# Shaping a nanobody against a VRR-NUC domain-containing protein

The starting design is a 112-residue nanobody that the model cannot place confidently on its target, a VRR-NUC domain-containing protein. All structures and binding effects here are predictions from computer-built interfaces, not measurements.

Target: MLENKIERYLKDEIEKINGKTFKFSSPGNNGVPDRIILHQGNTYFVELKKPGEKLRPLQKAVKKRFNKLGFNVYVLDSIDSVNGFIANIGGDQFHD

Starting nanobody: EVQLVESGGGLVQAGGSLRLSCVASGIWYLPYLVAWYRQPPGNERDWVATILVDFYFSADSVKGRFTVSRDNAKNTLYLQMNSLEPEDTATYYCWDQRRPIWGQGTLVTVSS

Modelled complex:
Amino acid sequence: MLENKIERYLKDEIEKINGKTFKFSSPGNNGVPDRIILHQGNTYFVELKKPGEKLRPLQKAVKKRFNKLGFNVYVLDSIDSVNGFIANIGGDQFHD
Amino acid sequence: EVQLVESGGGLVQAGGSLRLSCVASGIWYLPYLVAWYRQPPGNERDWVATILVDFYFSADSVKGRFTVSRDNAKNTLYLQMNSLEPEDTATYYCWDQRRPIWGQGTLVTVSS
């Protein structure tokens, strides 16, 4: 329900599959995703939102720019969306 | 074939600086997303920093000390490391997740 509950769930589930989550901000890069997920050498960009909350206009613009570069920004606003994300990245095969 | 080649490692005293280079080999361009990792002796690889074109991200452990920059004209990514400490000792890698081949890395040794 609360954003920090979703954040904690994401962190816990990523750690179960030997990944890591990082929160950061990037000076001069407004609207960038607020999380980076590292799993088996792959980098995933995540934006956490409260249930029903939408991306701000600048965040939408940044997501479109990431998509043009070939990188998704996953918008996670529920336990179900986190579970879908975990299932998606768990299928990747590139690791040492 | 495209590989990223790391260079610039060496021995440096604590408090010193080094600049590592990451160059795309052959006729290929430096990928949009490139990450720096490091592997301390006897440990697993740890994330250091990532650049996606003009977006920059870094681990908290190196925030304020390491910076990443990109020179597309030279097809080169740089990792500027300042205020080095013995715990920064590691083999440093630049890595492209779309072509997940690890190179040889460049060894950085920080003496006390």
């Amino acid at each position: 329900m609360l954003e920090n509950k979703i954040e904690r769930y994401l962190k816990d589930e990523i750690e179960k599959i030997n990944g890591k989550t990082f929160k950061f901000s990037s000076p001069g890069n407004n609207g960038v995703p607020d999380r980076i997920i590292l799993h088996q050498g792959n980098t995933y960009f995540v934006e956490l939102k409260k249930p029903g909350e939408k991306l701000r206009p600048l965040q939408k613009a940044v997501k479109k720019r990431f998509n043009k570069l070939g990188f998704n920004v996953y918008v996670l606003d529920s336990i179900d969306s986190v579970n879908g994300f975990i299932a998606n990245i768990g299928g990747d095969q590139f690791h040492d | 074939e495209v590989q990223l080649v790391e260079s610039g490692g060496g021995l440096v005293q604590a408090g010193g600086s080094l600049r590592l280079s990451c160059v795309a080999s052959g006729i290929w361009y430096l990928p949009y997303l490139v990450a720096w990792y490091r592997q301390p002796p006897g440990n697993e690889r740890d994330w250091v920093a990532t650049i996606l074109v003009d977006f920059y991200f870094s681990a908290d452990s190196v925030k304020g000390r390491f910076t990443v920059s990109r020179d597309n004209a030279k097809n080169t990514l740089y990792l500027q490391m300042n205020s080095l400490e013995p715990e920064d000792t590691a083999t440093y890698y630049c890595w492209d997740q779309r072509r997940p081949i690890w190179g040889q890395g460049t060894l950085v040794t920080v003496s006390s």

Residues are numbered sequentially along each chain, not by an antibody scheme. Each candidate is compared with the parent sequence, the best design up to that point. Replacements are always in the nanobody, whose binding loops are CDR1, CDR2 and CDR3.

## 1. V34M, Y56E, S58Y and P100K

Combining V34M in CDR1, Y56E and S58Y in CDR2 and P100K in CDR3 is predicted to boost binding, and this candidate becomes the parent sequence. A defined pose appears. The nanobody's K100 hydrogen-bonds to target N42, and E56 forms a backbone hydrogen bond with target S26. Y58 only grazes target F24, while M34 has no lasting contact. The gain cannot be assigned to any one replacement.

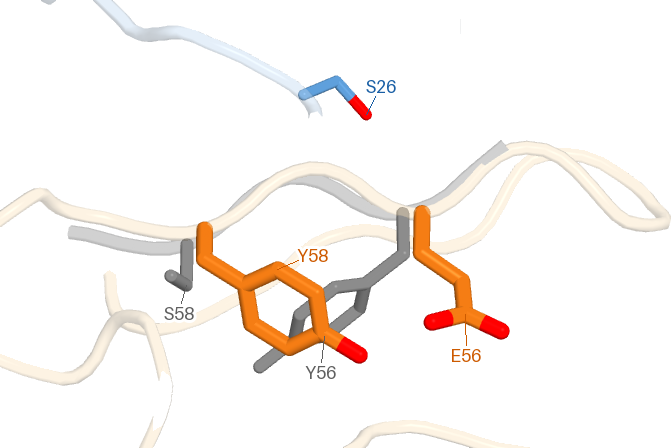
Y56E and S58Y near target S26, with old side chains gray, new ones orange and target residues blue. In every panel, a dashed line is a polar contact in that particular model; the text goes by what most predictions agree on, which may be fewer bonds.

## 2. L33V

L33V, in CDR1, is predicted to weaken binding sharply and is discarded. The leucine rests against target T43, F45 and F71, a largely nonpolar patch. With the shorter, beta-branched valine, no reliable pose remains, suggesting that this patch needs a particular shape as well as hydrophobicity.

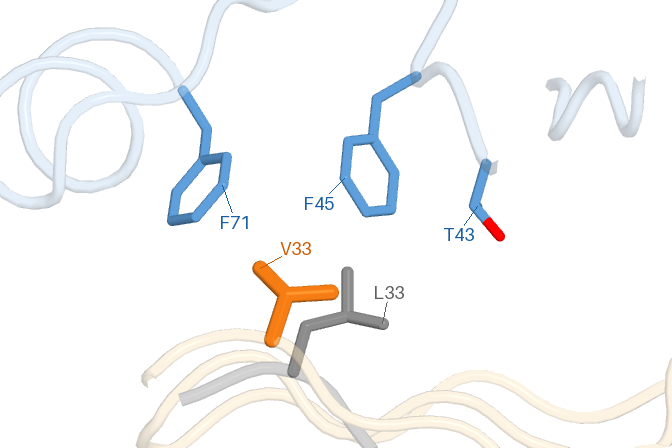
L33V beside target T43, F45 and F71.

## 3. V53G

With V53G in CDR2, the nanobody is more likely to bind, by the model, so the replacement is kept. Valine lies against target L69, which glycine hardly reaches. However, the nanobody's F55 gains contact with target V62 and L69. Removing the side chain may let the loop settle its aromatic ring against this helical surface.

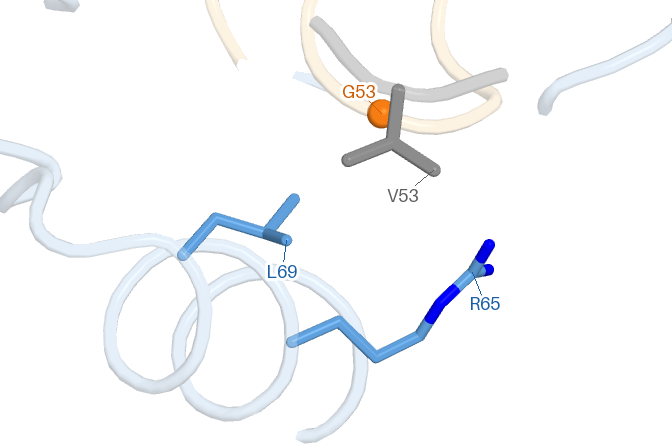
V53G near target R65 and L69.

## 4. Y29F, F55I, F57L and R98K

This candidate pairs Y29F in CDR1 and R98K in CDR3 with F55I and F57L in CDR2. Predicted binding diminishes greatly, and the parent sequence stays.

Positions 29 and 98 make no persistent target contact before or after. The nanobody's F55 spans target N29, V32, V62, R65, F66 and L69, whereas isoleucine retains only R65 and F66. At 57, leucine keeps target F24 and F45 but gives up S26, I36 and F66. Reduced packing could contribute, though the replacements are not separated here.

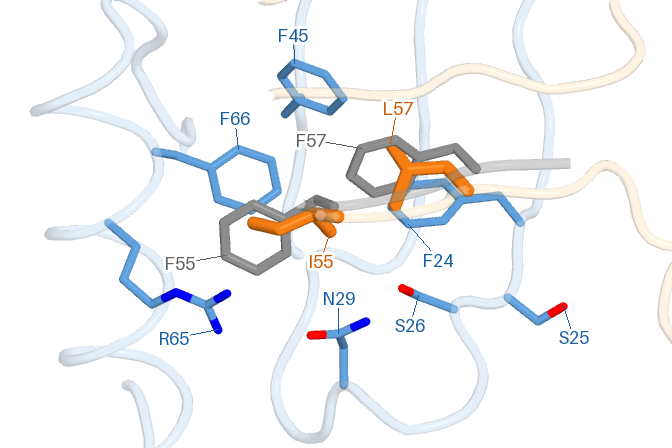
F57L and F55I among target F24, S25, S26, N29, F45, R65 and F66.

## 5. K100N

The CDR3 replacement K100N makes binding much less likely, by the model, and is dropped. Lysine lies along target G41 and hydrogen-bonds to N42. Asparagine can also donate hydrogen bonds, yet the pose becomes uncertain. Lysine's reach or charge may be what suits this site.

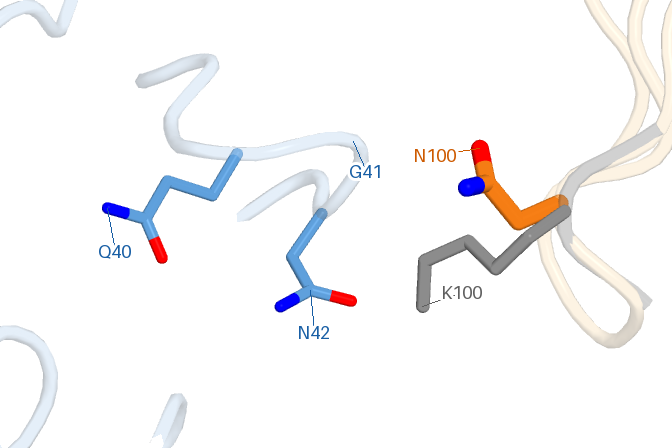
K100N laid onto the earlier pose, near target Q40, G41 and N42.

## 6. L33V

L33V, now in the parent sequence carrying G53, is again predicted to diminish binding severely and is not retained. Leucine's fit against target T43, F45 and F71 gives way to an unresolved pose, so the altered CDR2 does not compensate.

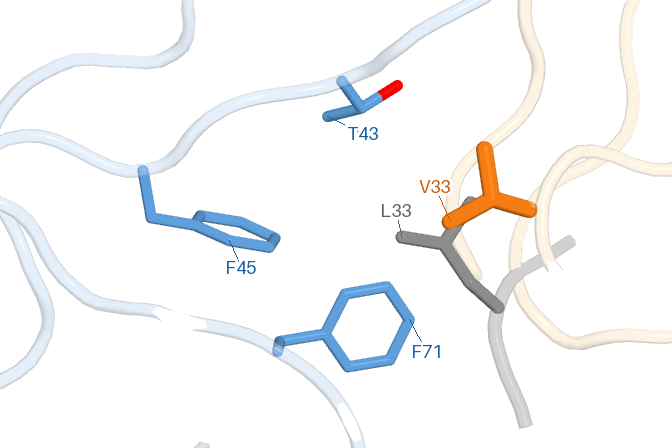
L33V with target T43, F45 and F71.

## 7. L33F

Enlarging the same residue with L33F is predicted to weaken binding greatly, so leucine stays. An aromatic ring might seem a natural partner for target F45 and F71, but the model finds no dependable pose. Since both smaller and larger hydrophobic residues fare poorly, the space beside target T43 appears to demand a close fit.

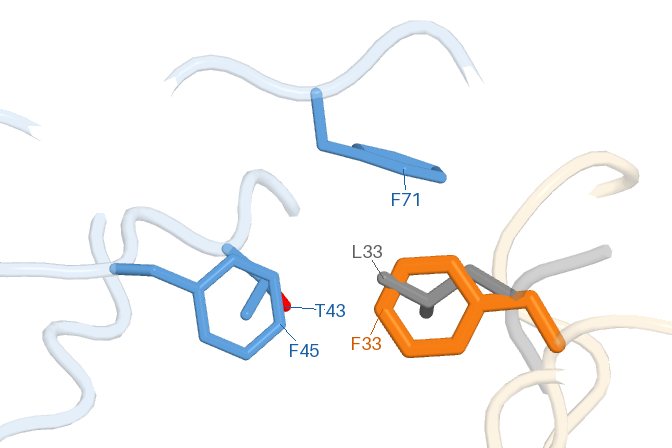
L33F against target T43, F45 and F71.

## 8. Y32V

Y32V, in CDR1, is predicted to strengthen binding and joins the parent sequence. Both tyrosine and valine touch target L69, so a compact nonpolar side chain seems sufficient. Elsewhere, the nanobody's D46 gains a salt bridge to target K20, while its Q97 loses packing against target T43. The benefit may come from this wider adjustment.

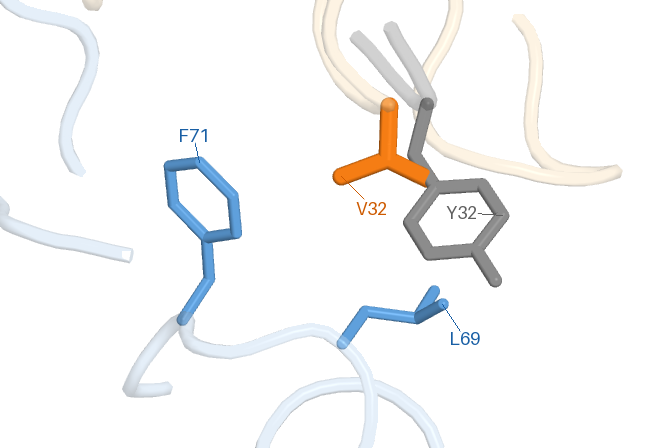
Y32V near target L69 and F71.

## 9. L52Y

For L52Y in CDR2, the model predicts far weaker binding, and the parent sequence is unchanged. Leucine nestles among target F45, F66, L69 and F71. Tyrosine leaves no trustworthy pose, plausibly because this hydrophobic cluster cannot accommodate a larger ring with a polar hydroxyl.

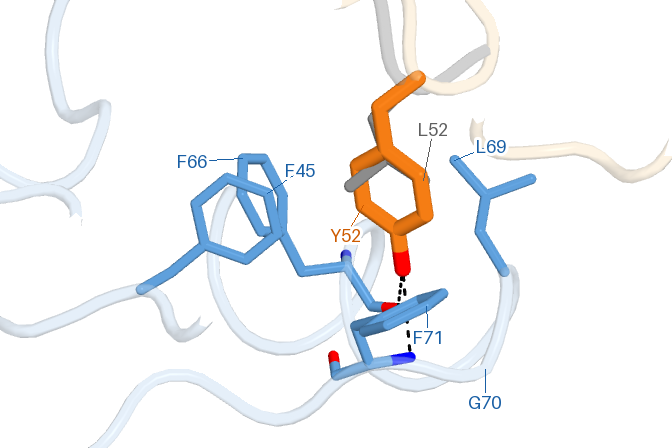
L52Y among target F45, F66, L69, G70 and F71.

## 10. F55I, F57L, Q97N and R98K

Joining F55I and F57L in CDR2 with Q97N and R98K in CDR3 is predicted to diminish binding drastically. None is carried forward.

In the parent sequence, F55 covers target V32, V62, R65, F66 and L69, and F57 meets target F24, I36, F45 and F66. The nanobody's Q97 touches target N42 and hydrogen-bonds to T43, including its backbone, while R98 contacts target D96. The candidate has no settled pose. It shrinks side chains in both loops, so the cause cannot be pinned down.

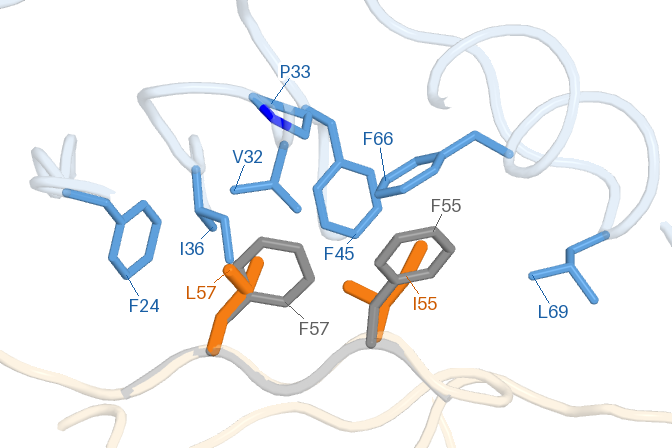
F57L and F55I laid onto the earlier pose, with target F24, V32, P33, I36, F45, F66 and L69.

## 11. D54L

Binding is less likely, by the model, with D54L in CDR2, and aspartate is retained. It has no stable target contact, and leucine merely brushes target N29, although the nanobody's Q97 regains packing with target T43. The contacts do not explain the decline. Leaving a hydrophobic side chain largely exposed may be unfavorable.

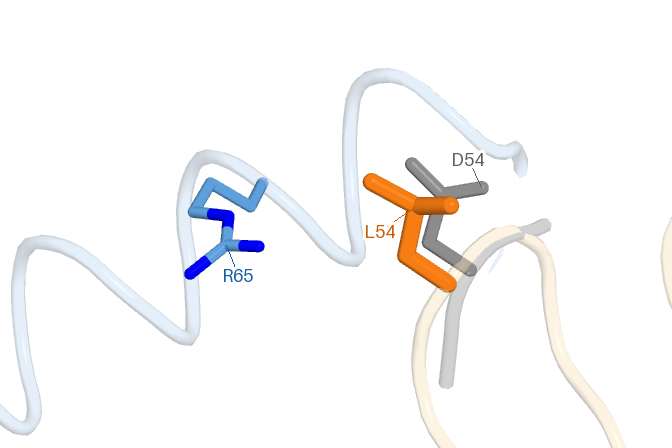
D54L near target R65.

## 12. W95R

W95R, in CDR3, is predicted to weaken binding substantially and is set aside. Arginine preserves tryptophan's hydrogen bond to the backbone of target G41 but not its packing there.

The nanobody's R98 gains contact with target F71, and K100 with target G41 and the Q40 backbone. Meanwhile, its L33 loses target F45, Q97 loses target N42, and the D46 salt bridge to target K20 disappears. The broad indole ring may help hold the surrounding interface in place.

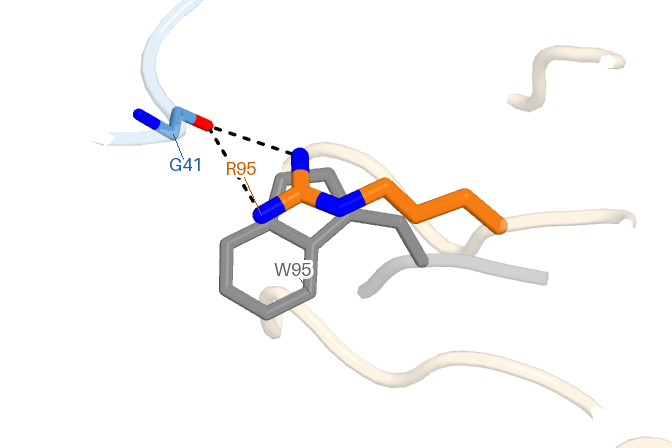
W95R beside target G41.

## 13. L33S

A large drop in binding is predicted for L33S in CDR1, which is discarded. Small, polar serine offers little to replace leucine's packing against target T43, F45 and F71, and the model can no longer place the nanobody with confidence.

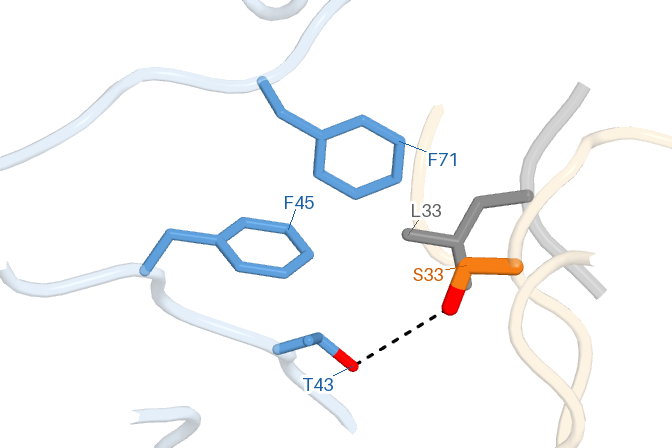
L33S facing target T43, F45 and F71.

## 14. F57L

On its own, the CDR2 replacement F57L is predicted to boost binding, giving a new parent sequence. Leucine keeps target F24 and F45 while releasing I36 and F66.

The nanobody's Q97 gains a hydrogen bond to the target G41 backbone, and K100 packs against that glycine. Lost are the W95 hydrogen bond to target G41, Q97 packing with target N42 and the D46 salt bridge to target K20. The smaller side chain may let the nanobody seat better overall. This also suggests that F57L was not the main problem in candidates 4 and 10, which share F55I and R98K.

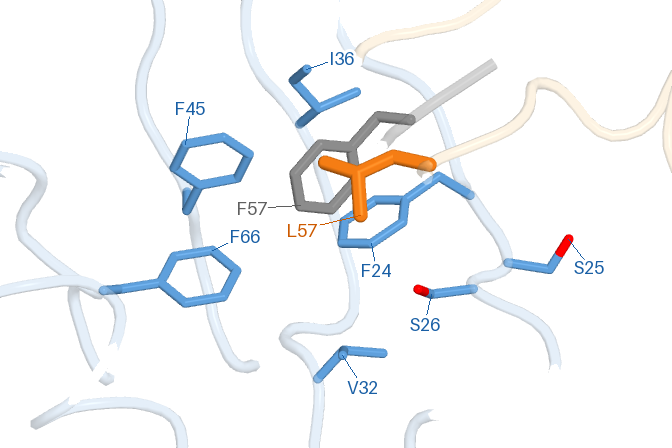
F57L among target F24, S25, S26, V32, I36, F45 and F66.

## 15. Q97L

Q97L in CDR3 leaves the nanobody far less likely to bind, by the model, so glutamine stays. Its hydrogen bonds to target T43 and the G41 backbone vanish, and leucine only skims target T43 and F71, where glutamine had packed against the latter.

CDR1 contacts shift too: the nanobody's L33 trades target T43 and F45 for L69, which the nanobody's V32 no longer touches. Glutamine's amide probably helps position both loops.

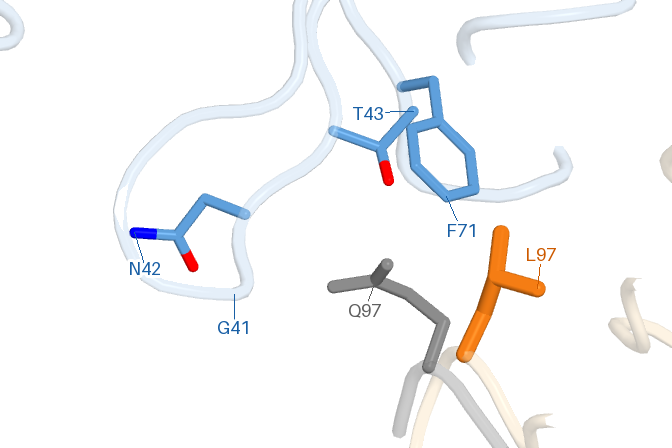
Q97L near target G41, N42, T43 and F71.

## 16. G53S, F55A, L57V and Y58P

Together, G53S, F55A, L57V and Y58P in CDR2 are predicted to diminish binding steeply and are not adopted. In the parent sequence, G53 just reaches target L69, F55 makes its broad contact, and L57 meets target F24 and F45. Y58 rests on target P27 and pairs backbone to backbone with S25.

No convincing pose survives. Alanine and valine remove nonpolar surface, and proline lacks a backbone NH, but their separate effects are unknown.

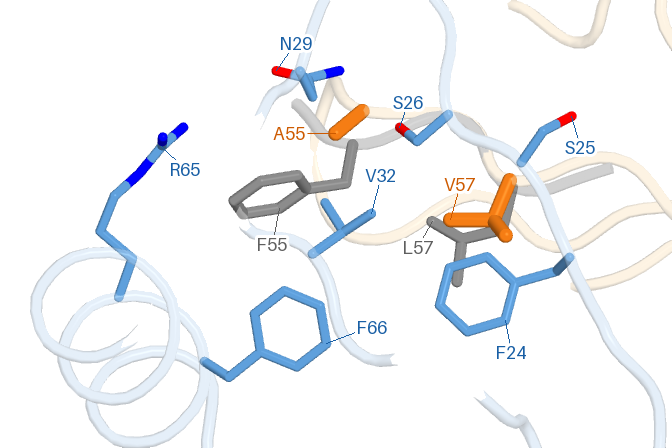
F55A and L57V laid onto the earlier pose, with target F24, S25, S26, N29, V32, R65 and F66.

## 17. Y29R

The model predicts that Y29R in CDR1 weakens binding, and the parent sequence stands. Neither residue consistently touches the target. The nanobody's Q97 gains contact with target N42, which does not account for the loss. An indirect effect on loop shape or charge is possible.

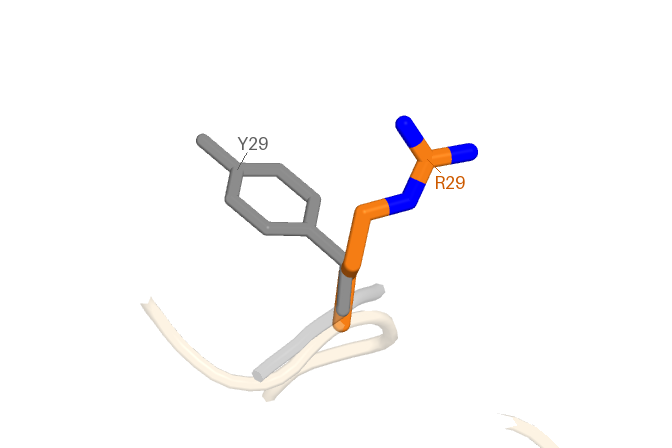
Y29R, with no target residue close enough to draw.

## 18. W28S

W28S, also in CDR1, is predicted to diminish binding and is left behind. Neither side chain engages the target, yet the nanobody's L33 loses target F45. Its Q97 shifts a hydrogen bond from the target G41 backbone to that of T43 and gains contact with target N42, while W95 hydrogen-bonds to G41 again. Tryptophan may support the loop from outside the interface.

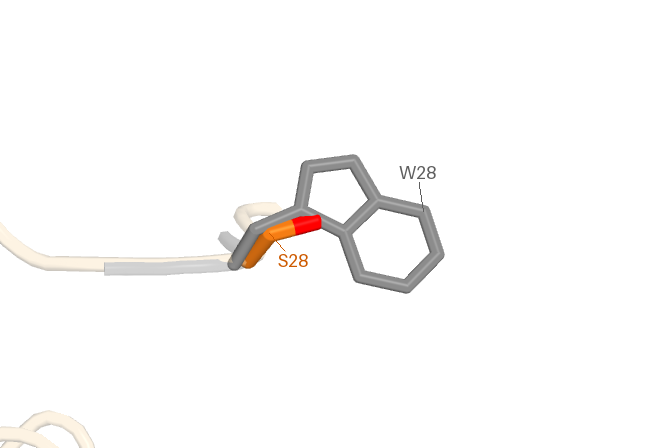
W28S, with no target residue near enough to show.

## 19. E56P

With E56P in CDR2, binding is less likely, by the model, and glutamate remains. The backbone hydrogen bond to target S26 persists, but the nanobody's F55 loses target V62. Its Q97 again swaps the target G41 backbone for that of T43 and touches N42. Proline's rigid ring may pull the neighboring phenylalanine out of position.

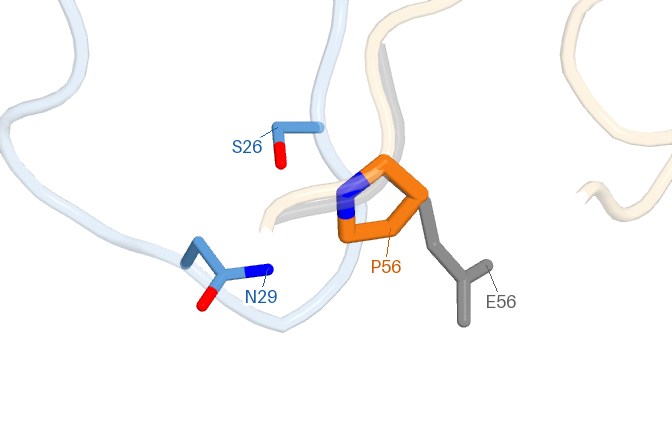
E56P near target S26 and N29.

## What the predictions favor

Candidate 14 is the best design, carrying Y32V, V34M, V53G, Y56E, F57L, S58Y and P100K. It has a confidently modelled interface and is predicted to bind far better than the start.

Final nanobody: EVQLVESGGGLVQAGGSLRLSCVASGIWYLPVLMAWYRQPPGNERDWVATILGDFELYADSVKGRFTVSRDNAKNTLYLQMNSLEPEDTATYYCWDQRRKIWGQGTLVTVSS

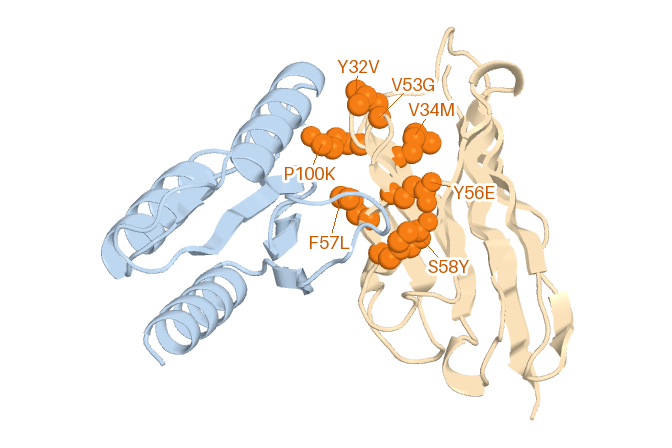
The final complex, with the target pale blue, the nanobody pale orange and side chains that differ from the start as orange spheres.

The predictions favor close-fitting nonpolar side chains on the target's hydrophobic strand and helix surface. Leucines at nanobody positions 33, 52 and 57 converge on target F45, and the nanobody's V32 and F55 meet target L69. Phenylalanine at 55 appears valuable, although it is never replaced alone. Smaller residues are preferred at 32, 53 and 57.

Around the target G41–T43 segment, the model favors tryptophan at nanobody position 95, glutamine's amide at 97 and a long, charged lysine at 100. The nanobody's E56 and Y58 add backbone hydrogen bonds with target S26 and S25. Its unchanged framework also contributes: W47 covers target F22, F24, I36 and L38, Y37 meets target L38, K63 touches target S25, and E44 forms a salt bridge with target K20.

The predictions argue against resizing the nanobody's L33, enlarging L52, removing the ring at 95 or the amide at 97, shortening K100, or placing leucine at 54 or proline at 56. They also favor keeping its W28 and Y29, even though neither has a steady contact with the target.